Substitutions in an antibody Fv modelled against RimI

The surface this antibody covered lay near the N-terminus of RimI, the ribosomal protein S18 acetylase of Gammaproteobacteria. It comprised two helical stretches and the neighbouring loops, and presented acidic, small polar and aliphatic side chains alongside exposed backbone.

Target sequence: MKIKTITADETLSLRSQVLRSDKPLSQCVFEGDESATTRHFGAVDETGSIAGIVSVYLNDNPLLKQTNTYQIRAMATASNYRGKGLGNALLNAAECYAKSQGAKLIWANARSTAIGFYTQSGYSLASKEFIIPDIGPHFLVTKVL

Starting Fv: VH: QVQLQESGPGLVKPSETLSLTCTVSGFSISNQFWHWVRQAPGKGLEWLGVINASGSRTYNTPFTSRLTISVDTSKNQFSLKLSSVTAADTAVYYCARLKSASLDHWGQGTLVTVSS VL: EIVLTQSPDFQSVTPKEKVTITCRASQSVSKWLHWYQQKPDQSPKLLIKHVSTLESGIPSRFSGSGSGTDFTLTINSLEAEDAATYYCQQSYSKIWTFGQGTKLEIK

Modelled complex:
């Protein structure tokens, strides 16, 4: 299993299956997916199948004071590969990319069920819990790069 | 360079099953969405359905009982079967690739005639 | 099902003229409206995605505009090679649909 840069379109299968089930594919395409500053990473097995994904966007959060920040979105792992370190490897690739672009802060709107994963990866909570309609409860998490 | 090519019988008898294969070269079919579209002679384009390599499928409503789209990742192919065909199913059949929720690469198309 | 209605169905046009084709959706499709060109005996070719984004290699005389339910494809100075049938298509819903097509012929 290797972490590779993938295209935006290569993220759509897992985005649809894991993050936006029963939604039209148009709801799995995110603003900024084709931006030159955006990167998509996949955990790719020896057959070329993608078992995990993450996307990272140059995007500032008005709740944070820093500018030139990167946002993590669409972190997902196929159910048969969970617990195998793929999430941490994908997160590290996104962080390395953001750092290479000069960013000092990376952030995410993390699902409440994923807070343990992010805090174990060195992220700090930066908000109270909030609800994203049709998606569920979230927290803002940040990490200094 | 991505290329898509449809193949299969050009003539199918009424009530039988129309069966086509799309061979993809220059790009892996894994992790992507693949579409079938048809066009009856002198008519407009009609979307039939979509599949990805995980087997997730959506079919256009008139075809839900007759259409099966499948994928074979080992051959880099996906396929279409349309059962119980009639003359109304005579059309050019195209396979196409999803990009940014649109269809950027299309096969050449293959004419399938339903006739006794 | 989202129905796309194009206007006109057919238009005979003179080279160098500006041509406008409209597409009306039965409900909002947001930005998920695309345009295809199909020349006789050829496969459809993506011209414009997401209302107004030109595909690589498409001449700048083609442009798209609109939002929600009302969309327009414009050819600013028609070339003879633009004689084709043009289709709008929505990918907003799970079931994708095409407009009925607009055929352009050269006078």
């Amino acid at each position: 299993m290797k972490i590779k840069t993938i295209t935006a379109d290569e993220t759509l299968s897992l985005r649809s299956q894991v993050l936006r089930s029963d939604k039209p594919l148009s709801q799995c395409v995110f603003e900024g997916d084709e931006s030159a500053t955006t990167r998509h990473f996949g955990a790719v097995d020896e057959t070329g199948s993608i078992a995990g994904i993450v996307s990272v966007y140059l995007n500032d959060n008005p709740l944070l004071k820093q500018t030139n920040t990167y946002q993590i979105r669409a972190m997902a792992t196929a159910s048969n590969y969970r617990g195998k370190g793929l999430g941490n490897a994908l997160l590290n690739a996104a962080e390395c990319y953001a750092k290479s672009q000069g960013a000092k802060l990376i952030w995410a709107n993390a699902r409440s069920t994923a807070i343990g994963f992010y805090t174990q990866s060195g992220y700090s909570l930066a908000s109270k819990e909030f609800i994203i309609p049709d998606i569920g409860p979230h927290f803002l998490v940040t990490k200094v790069l | 360079q991505v290329q898509l090519q449809e193949s299969g019988p050009g003539l199918v008898k009424p009530s039988e099953t129309l069966s086509l294969t799309c061979t993809v070269s220059g790009f892996s079919i894994s992790n992507q969405f693949w579409h079938w579209v048809r066009q009856a002679p002198g008519k407009g384009l009609e979307w039939l359905g979509v599949i990805n390599a995980s087997g997730s499928r959506t079919y256009n409503t008139p075809f839900t009982s007759r259409l099966t789209i499948s994928v074979d990742t080992s051959k880099n192919q996906f396929s279409l079967k349309l059962s119980s065909v009639t003359a109304a199913d005579t059309a050019v059949y195209y396979c196409a690739r999803l990009k940014s929720a649109s269809l950027d690469h299309w096969g050449q198309g293959t004419l399938v005639t339903v006739s006794s | 099902e989202i129905v796309l209605t194009q206007s006109p169905d057919f238009q005979s046009v003179t080279p160098k003229e500006k041509v406008t084709i409209t597409c009306r959706a039965s409900q909002s499709v947001s930005k998920w409206l695309h345009w295809y060109q199909q020349k006789p005996d050829q496969s459809p070719k993506l011209l414009i995605k997401h209302v107004s984004t030109l595909e690589s290699g498409i001449p700048s005389r083609f442009s798209g505009s609109g939002s929600g339910t009302d969309f327009t494809l414009t050819i600013n100075s028609l070339e003879a090679e633009d004689a084709a049938t043009y289709y709008c298509q929505q990918s907003y819903s799970k079931i994708w649909t095409f407009g009925q097509g607009t055929k352009l012929e050269i006078k």

All structures were computer models, and the effects on binding were predicted from them rather than measured. Binder residues carry H: for the heavy chain or L: for the light, target residues have no prefix, and numbering is sequential along each chain.

In the starting model, H:Phe33 lay against the helical residues Leu12, Ser13 and Leu25, while H:Asn31 engaged the loop from Gly48 to Ile50. H:Asn52 hydrogen-bonded to Ser13, and H:Ser100 to Asp9 and Glu34. The light chain covered Lys23, Pro24, Ser26 and Val29. Each variant was built on, and compared with, the best design up to that point, called the baseline.

1. The H:Ala101Phe variant, in CDR-H3, was predicted to bind less well than the starting design. Alanine had only grazed Val29, whereas phenylalanine reached Leu12, Leu25, Ser26 and Val29, and the adjacent H:Ser100 lost its hydrogen bond to Glu34. The rigid ring may have been awkward to accommodate despite the added contact. The baseline stood.

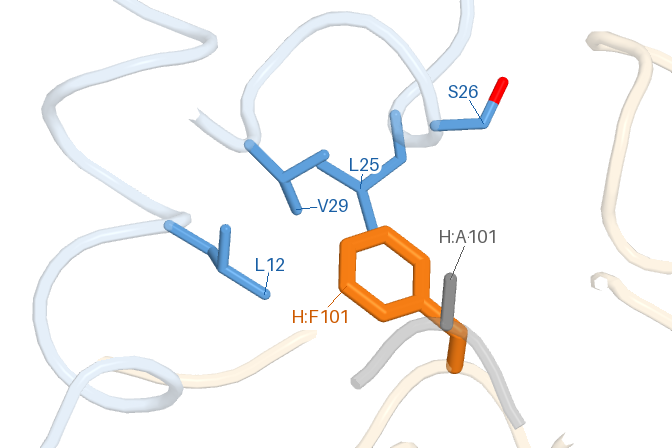
H:Ala101Phe, with the old side chain in gray, the new one in orange, and target residues Leu12, Leu25, Ser26 and Val29 in blue. Here and below, any dashes link polar atoms that lie close in one sampled model; the text counts only contacts that most of the models share.

2. For H:Ser30Leu, in CDR-H1, the computed consequence was better binding. Serine had made marginal contact with Ser49, while leucine settled against Gly48. Glycine leaves its backbone accessible, and the larger aliphatic side chain probably covered that part of the loop more effectively. The substitution was carried forward.

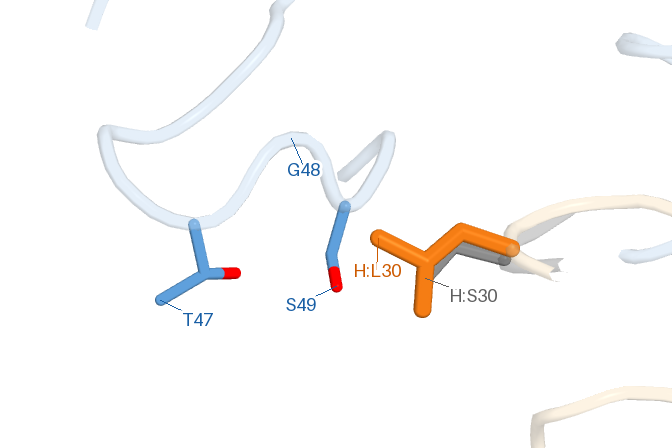
H:Ser30Leu beside target residues Thr47, Gly48 and Ser49.

3. Set against the baseline, H:Asn31Lys in CDR-H1 was judged far worse in predicted binding. Asparagine had hydrogen-bonded to the backbone of Gly48 and Ile50 and rested against Glu10 and Ile50. The variant could not be placed reliably on the target, so its contacts were unknown. A long, charged lysine presumably could not reproduce the short amide's backbone bonds, and asparagine was retained.

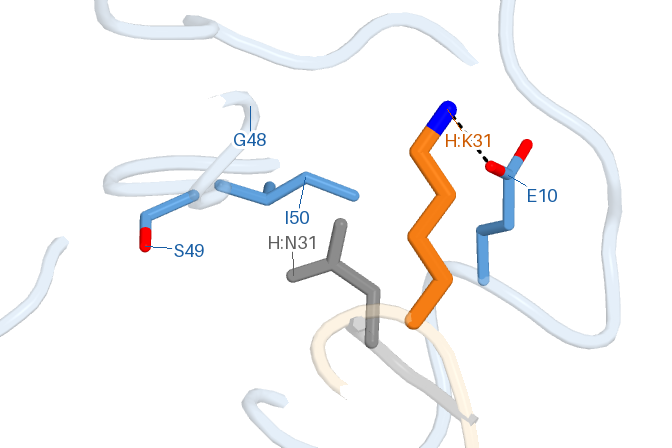
H:Asn31Lys with target residues Glu10, Gly48, Ser49 and Ile50.

4. With H:Gln32Trp in CDR-H1 and H:Ser56Ile in CDR-H2, the binder was predicted to outperform the baseline. Glutamine had skimmed Thr7, Asp9 and Glu10, whereas tryptophan lay firmly against the latter two. Isoleucine met Ser13 and Gln17, where serine had found no consistent partner. H:Ser54 also gained a hydrogen bond to Ser13, although H:Ser100 lost its bond to Glu34. Fuller coverage of the helix plausibly explained the gain, but neither substitution could be credited separately. Both entered the baseline.

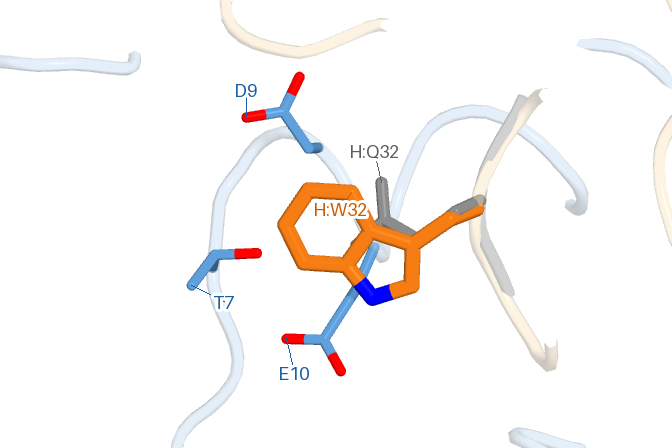
H:Gln32Trp near target residues Thr7, Asp9 and Glu10.

5. The variant combining H:Phe33Met in CDR-H1 with H:Ala101Gly in CDR-H3 was severely impaired in predicted binding. Phenylalanine had bridged Leu12, Ser13 and Leu25, while alanine in this baseline just brushed Asp9. No dependable model of the new complex emerged. Losing the flat aromatic surface, loosening CDR-H3 with glycine, or both could have been responsible. Neither change was kept.

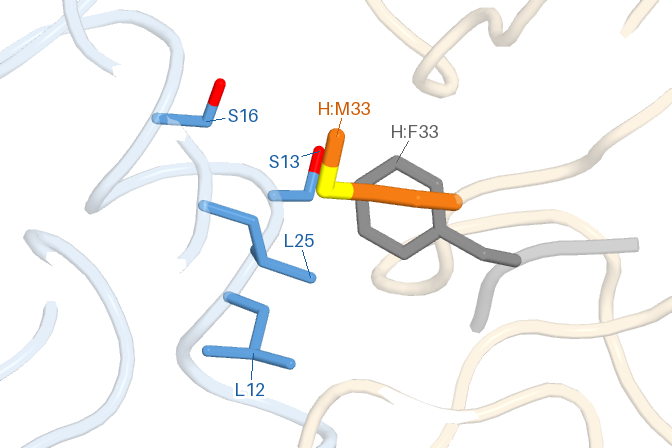
H:Phe33Met among target residues Leu12, Ser13, Ser16 and Leu25.

6. In the case of H:Ala101Met, modelled binding improved. In place of alanine's glancing contact with Asp9, methionine lay along Leu25, Ser26 and Val29, and H:Asn31 picked up a contact with Ser49. A flexible, unbranched side chain seemed to suit this largely hydrophobic patch better than the phenylalanine ring had, although the two were tried on different baselines. Methionine was carried forward.

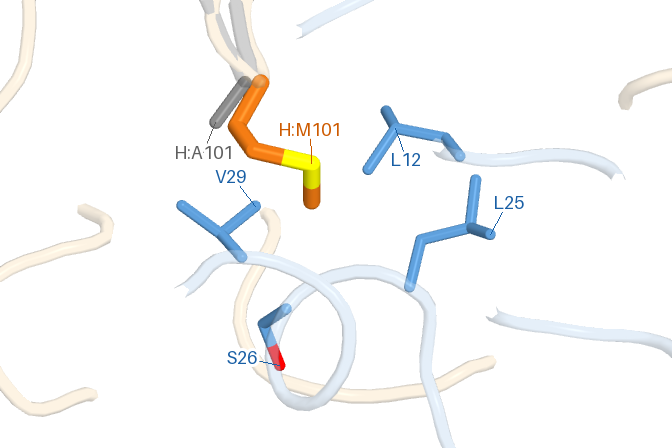
H:Ala101Met with target residues Leu12, Leu25, Ser26 and Val29.

7. H:Asn31Asp was compared with the new baseline, and its predicted binding came out worse. Aspartate preserved the packing and backbone hydrogen bond at Ile50 but lost the bond to Gly48 and the contact with Ser49. The two side chains are nearly identical in shape, yet a carboxylate only accepts hydrogen bonds, whereas an amide also donates them. The loop apparently called for both abilities, and asparagine stayed.

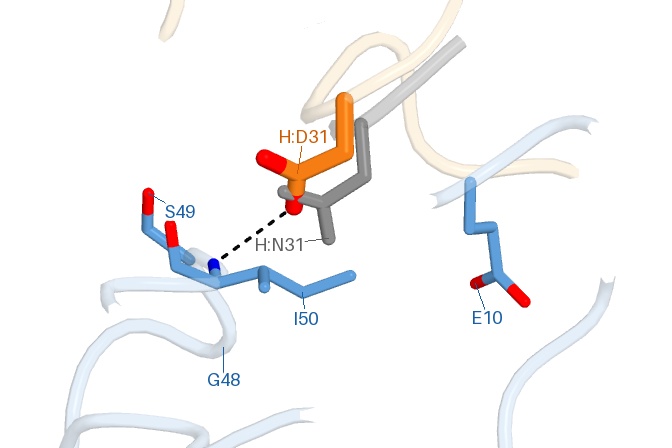
H:Asn31Asp beside target residues Glu10, Gly48, Ser49 and Ile50.

8. Carrying H:Ser54Gly in CDR-H2 and H:Met101Ala in CDR-H3, the binder was predicted to fall far below the baseline. The substitutions removed the hydroxyl that bonded to Ser13 and the side chain that covered Leu25, Ser26 and Val29, and the resulting binding orientation was uncertain. Undoing the methionine gain likely accounted for part of the drop, and the glycine may have added to it. The pair was discarded.

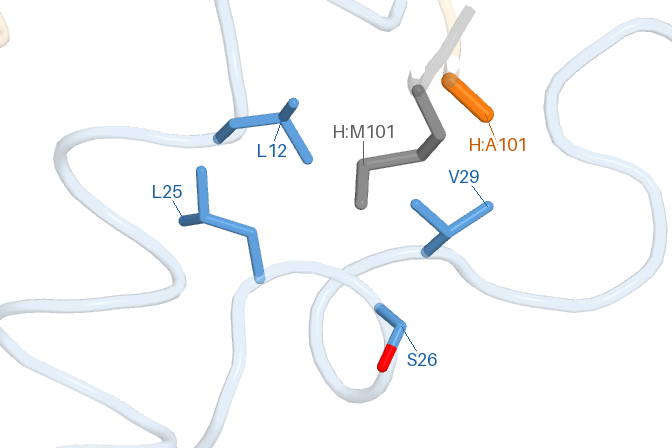
H:Met101Ala, with the variant laid onto the earlier design's pose, near target residues Leu12, Leu25, Ser26 and Val29.

9. In predicted binding, the H:Leu30Ile variant was essentially unchanged. Isoleucine leaned on Ser49 where leucine had leaned on Gly48, trading one loop contact for its neighbour. This suggested that aliphatic bulk mattered more here than the position of the branch. Leucine remained in the baseline.

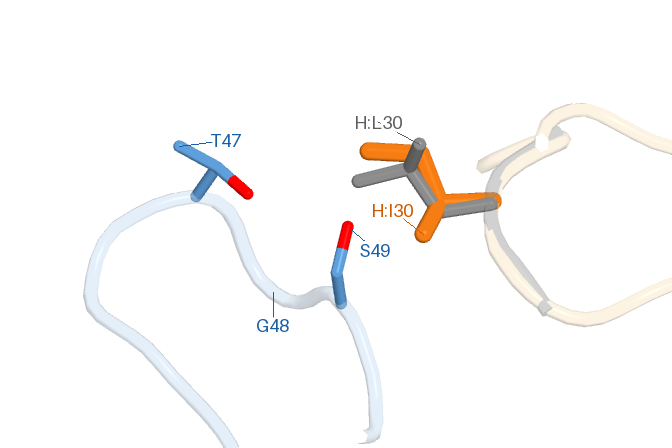
H:Leu30Ile alongside target residues Thr47, Gly48 and Ser49.

10. For H:Ser54His in CDR-H2 together with H:Lys99Tyr in CDR-H3, the expected result was weaker binding. Histidine gave up serine's hydrogen bond to Ser13 for faint contacts with Ser13, Gln17, Ser49 and Ile50, and H:Ile56 came away from Ser13. Tyrosine sat against Asp9, which lysine had scarcely reached in this baseline. The losses around Ser13 may have outweighed that addition, but the two substitutions were not tested separately. Neither was adopted.

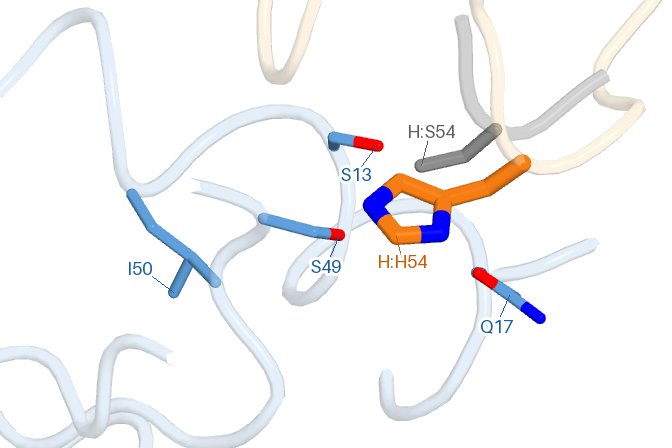
H:Ser54His with target residues Ser13, Gln17, Ser49 and Ile50.

11. The pairing of H:Leu30Pro in CDR-H1 with L:Trp32Asn in CDR-L1 was assessed against the baseline and predicted to bind worse. Proline lost leucine's packing against Gly48 and only grazed Ser49. On the light chain, tryptophan had covered Ser26 and Val29, while asparagine kept just a slight contact with Ser26. Both sites thus lost packing, and this variant alone could not show which mattered. The baseline was kept.

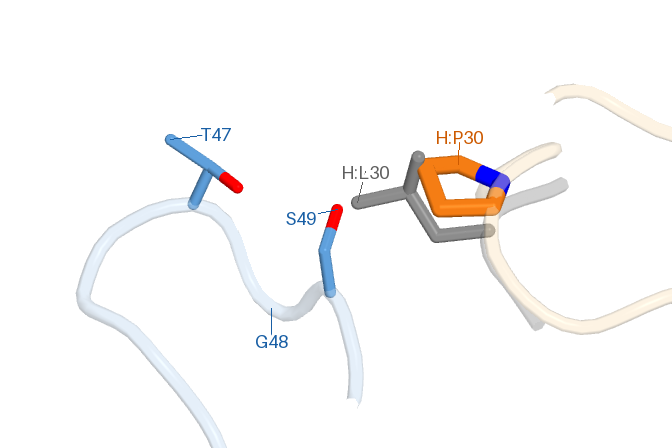
H:Leu30Pro near target residues Thr47, Gly48 and Ser49.

12. With H:Phe33Ser and L:Trp32Leu in place, the binder underperformed the baseline by a wide computed margin. Serine made no lasting contact where phenylalanine had spanned Leu12, Ser13 and Leu25, and the light-chain leucine held Ser26 but not Val29. Elsewhere, Ser13 lost its hydrogen bond with H:Asn52 and its packing with H:Ile56, and H:Asn31 parted from Ser49. Removing the two rings appeared to unsettle the interface well beyond the substituted sites, and the variant was set aside.

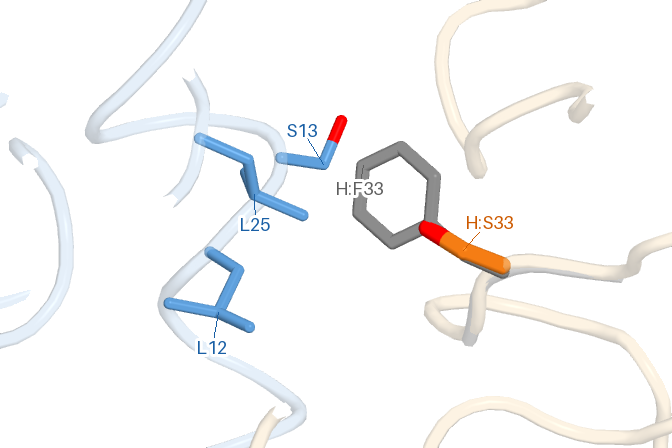
H:Phe33Ser with target residues Leu12, Ser13 and Leu25.

13. The variant bearing H:Leu30His in CDR-H1 and H:Leu98Phe in CDR-H3 was impaired in modelled binding. Histidine exchanged the packing against Gly48 for tenuous contacts along Thr47, Gly48 and Ser49. H:Leu98 had lain just within reach of Asp9, Leu12 and Leu25, and phenylalanine pressed against both leucines, while the H:Ser54 bond to Ser13 disappeared. Poorer loop coverage and crowding by the ring were both possible causes. Neither substitution went forward.

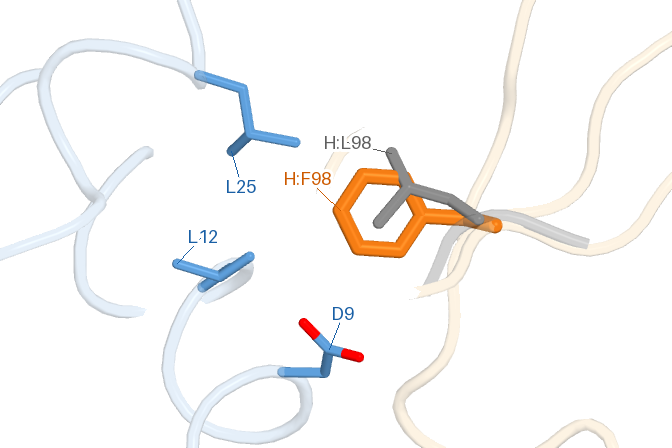
H:Leu98Phe beside target residues Asp9, Leu12 and Leu25.

14. As for H:Leu98His, predicted binding held at about the baseline level. Histidine made the same light contacts as leucine with Asp9, Leu12 and Leu25, suggesting that a more polar residue of moderate size was tolerable here. H:Ser100 regained its hydrogen bond to Glu34 without evident net benefit. The baseline kept leucine.

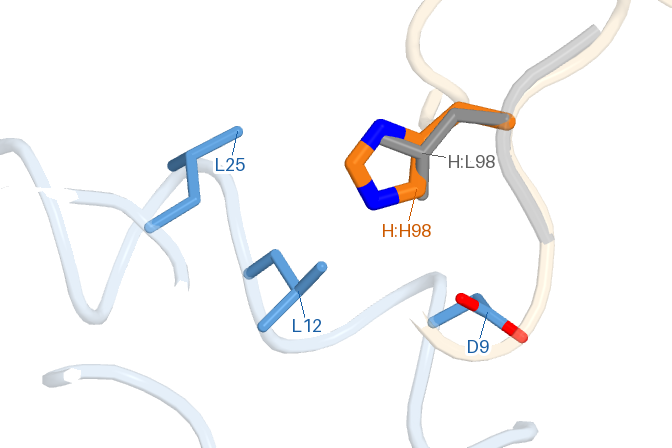
H:Leu98His near target residues Asp9, Leu12 and Leu25.

15. Weighed against the baseline, H:Phe33Arg was predicted to bind far worse. Arginine retained contact with Leu25 but not with Leu12 or Ser13. In addition, H:Ser54 and H:Ile56 both lost their hold on Ser13, as did H:Asn31 on Ser49. This single substitution isolated the importance of H:Phe33: a charged, flexible side chain was probably a poor partner for the two target leucines and a poor support for the surrounding contacts. Phenylalanine stayed.

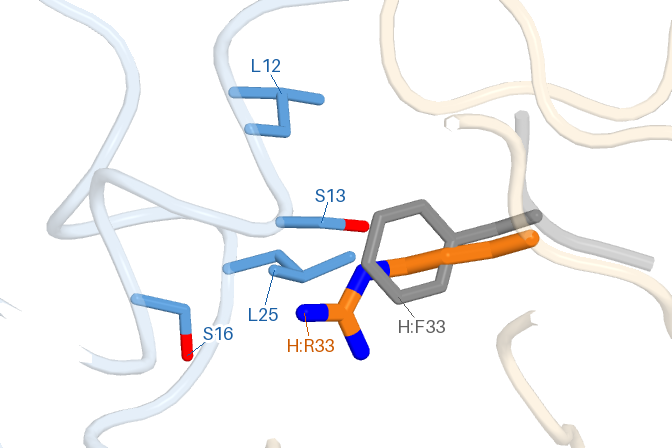
H:Phe33Arg among target residues Leu12, Ser13, Ser16 and Leu25.

16. With L:Trp32Asn alone, the binder roughly matched the baseline in predicted binding. Tryptophan's packing against Ser26 and Val29 again dwindled to a slight touch on Ser26, so the contacts did not explain the tolerance. The result pointed to H:Leu30Pro, by itself or in combination, as the likely source of the decline in variant 11. Tryptophan was retained.

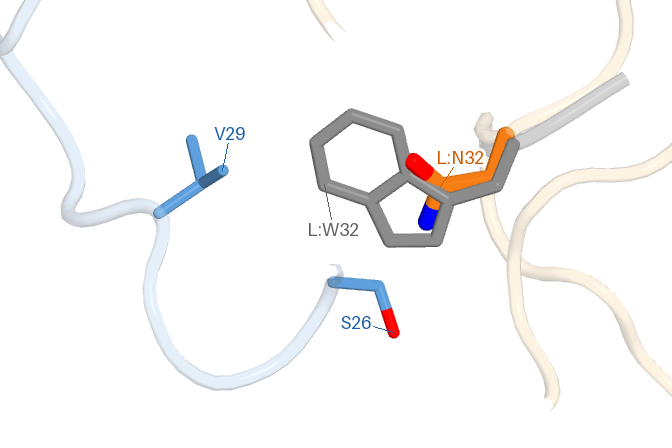
L:Trp32Asn beside target residues Ser26 and Val29.

17. The H:Leu98Tyr variant was weaker in computed binding. Tyrosine turned leucine's marginal contacts with Asp9, Leu12 and Leu25 into close packing, but H:Ile56 lost contact with Ser13. As in variant 13, a six-membered ring here coincided with a loss between CDR-H2 and Ser13, suggesting that its bulk shifted the way the binder sat on the helix. The substitution was not kept.

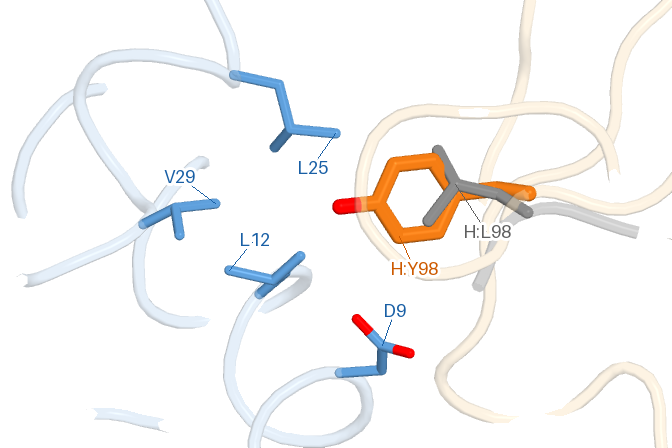
H:Leu98Tyr with target residues Asp9, Leu12, Leu25 and Val29.

The best design overall was variant 6, which carried H:Ser30Leu, H:Gln32Trp, H:Ser56Ile and H:Ala101Met. It was predicted to bind far better than the starting Fv, and its interface was modelled with confidence.

Final Fv: VH: QVQLQESGPGLVKPSETLSLTCTVSGFSILNWFWHWVRQAPGKGLEWLGVINASGIRTYNTPFTSRLTISVDTSKNQFSLKLSSVTAADTAVYYCARLKSMSLDHWGQGTLVTVSS VL: EIVLTQSPDFQSVTPKEKVTITCRASQSVSKWLHWYQQKPDQSPKLLIKHVSTLESGIPSRFSGSGSGTDFTLTINSLEAEDAATYYCQQSYSKIWTFGQGTKLEIK

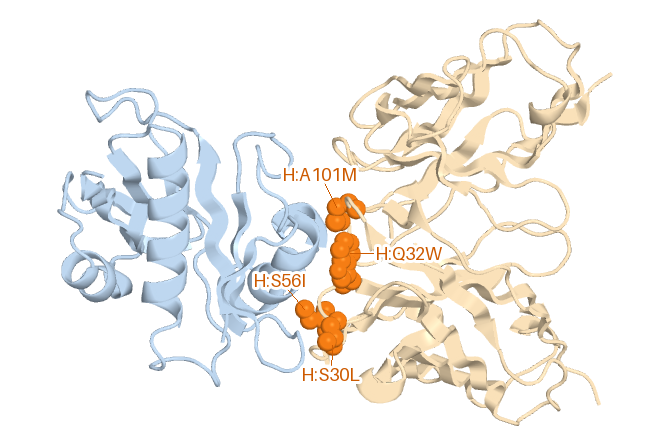
The whole final complex, with the target in pale blue, the binder in pale orange, and the side chains that differ from the start as orange spheres.

Taken together, the predictions favored a binder anchored by two CDR-H1 residues: phenylalanine at H:33, spanning Leu12, Ser13 and Leu25, and asparagine at H:31, offering a neutral amide to the backbone of Gly48 and Ile50. Around them, they favored leucine or isoleucine at H:30 against the same loop, and flexible methionine at H:101 over Leu25, Ser26 and Val29. Tryptophan at H:32 and isoleucine at H:56, supported only as a pair, extended coverage along the helix from Asp9 to Gln17, where the small polar H:Asn52 and H:Ser54 bonded to Ser13.

On the light chain, the L:Trp32 ring appeared dispensable. The L:Tyr92 backbone bond to Ser26 and the L:Lys94 contacts with Lys23 and Pro24 were present in the final model but went untested.

The predictions argued against charged replacements at H:31 or H:33, phenylalanine at H:101 and tyrosine at H:98, and less directly against proline at H:30 and replacing H:Ser54. Added bulk was generally favored where it extended the packing while preserving the contacts around Ser13, and more contact alone did not ensure better predicted binding.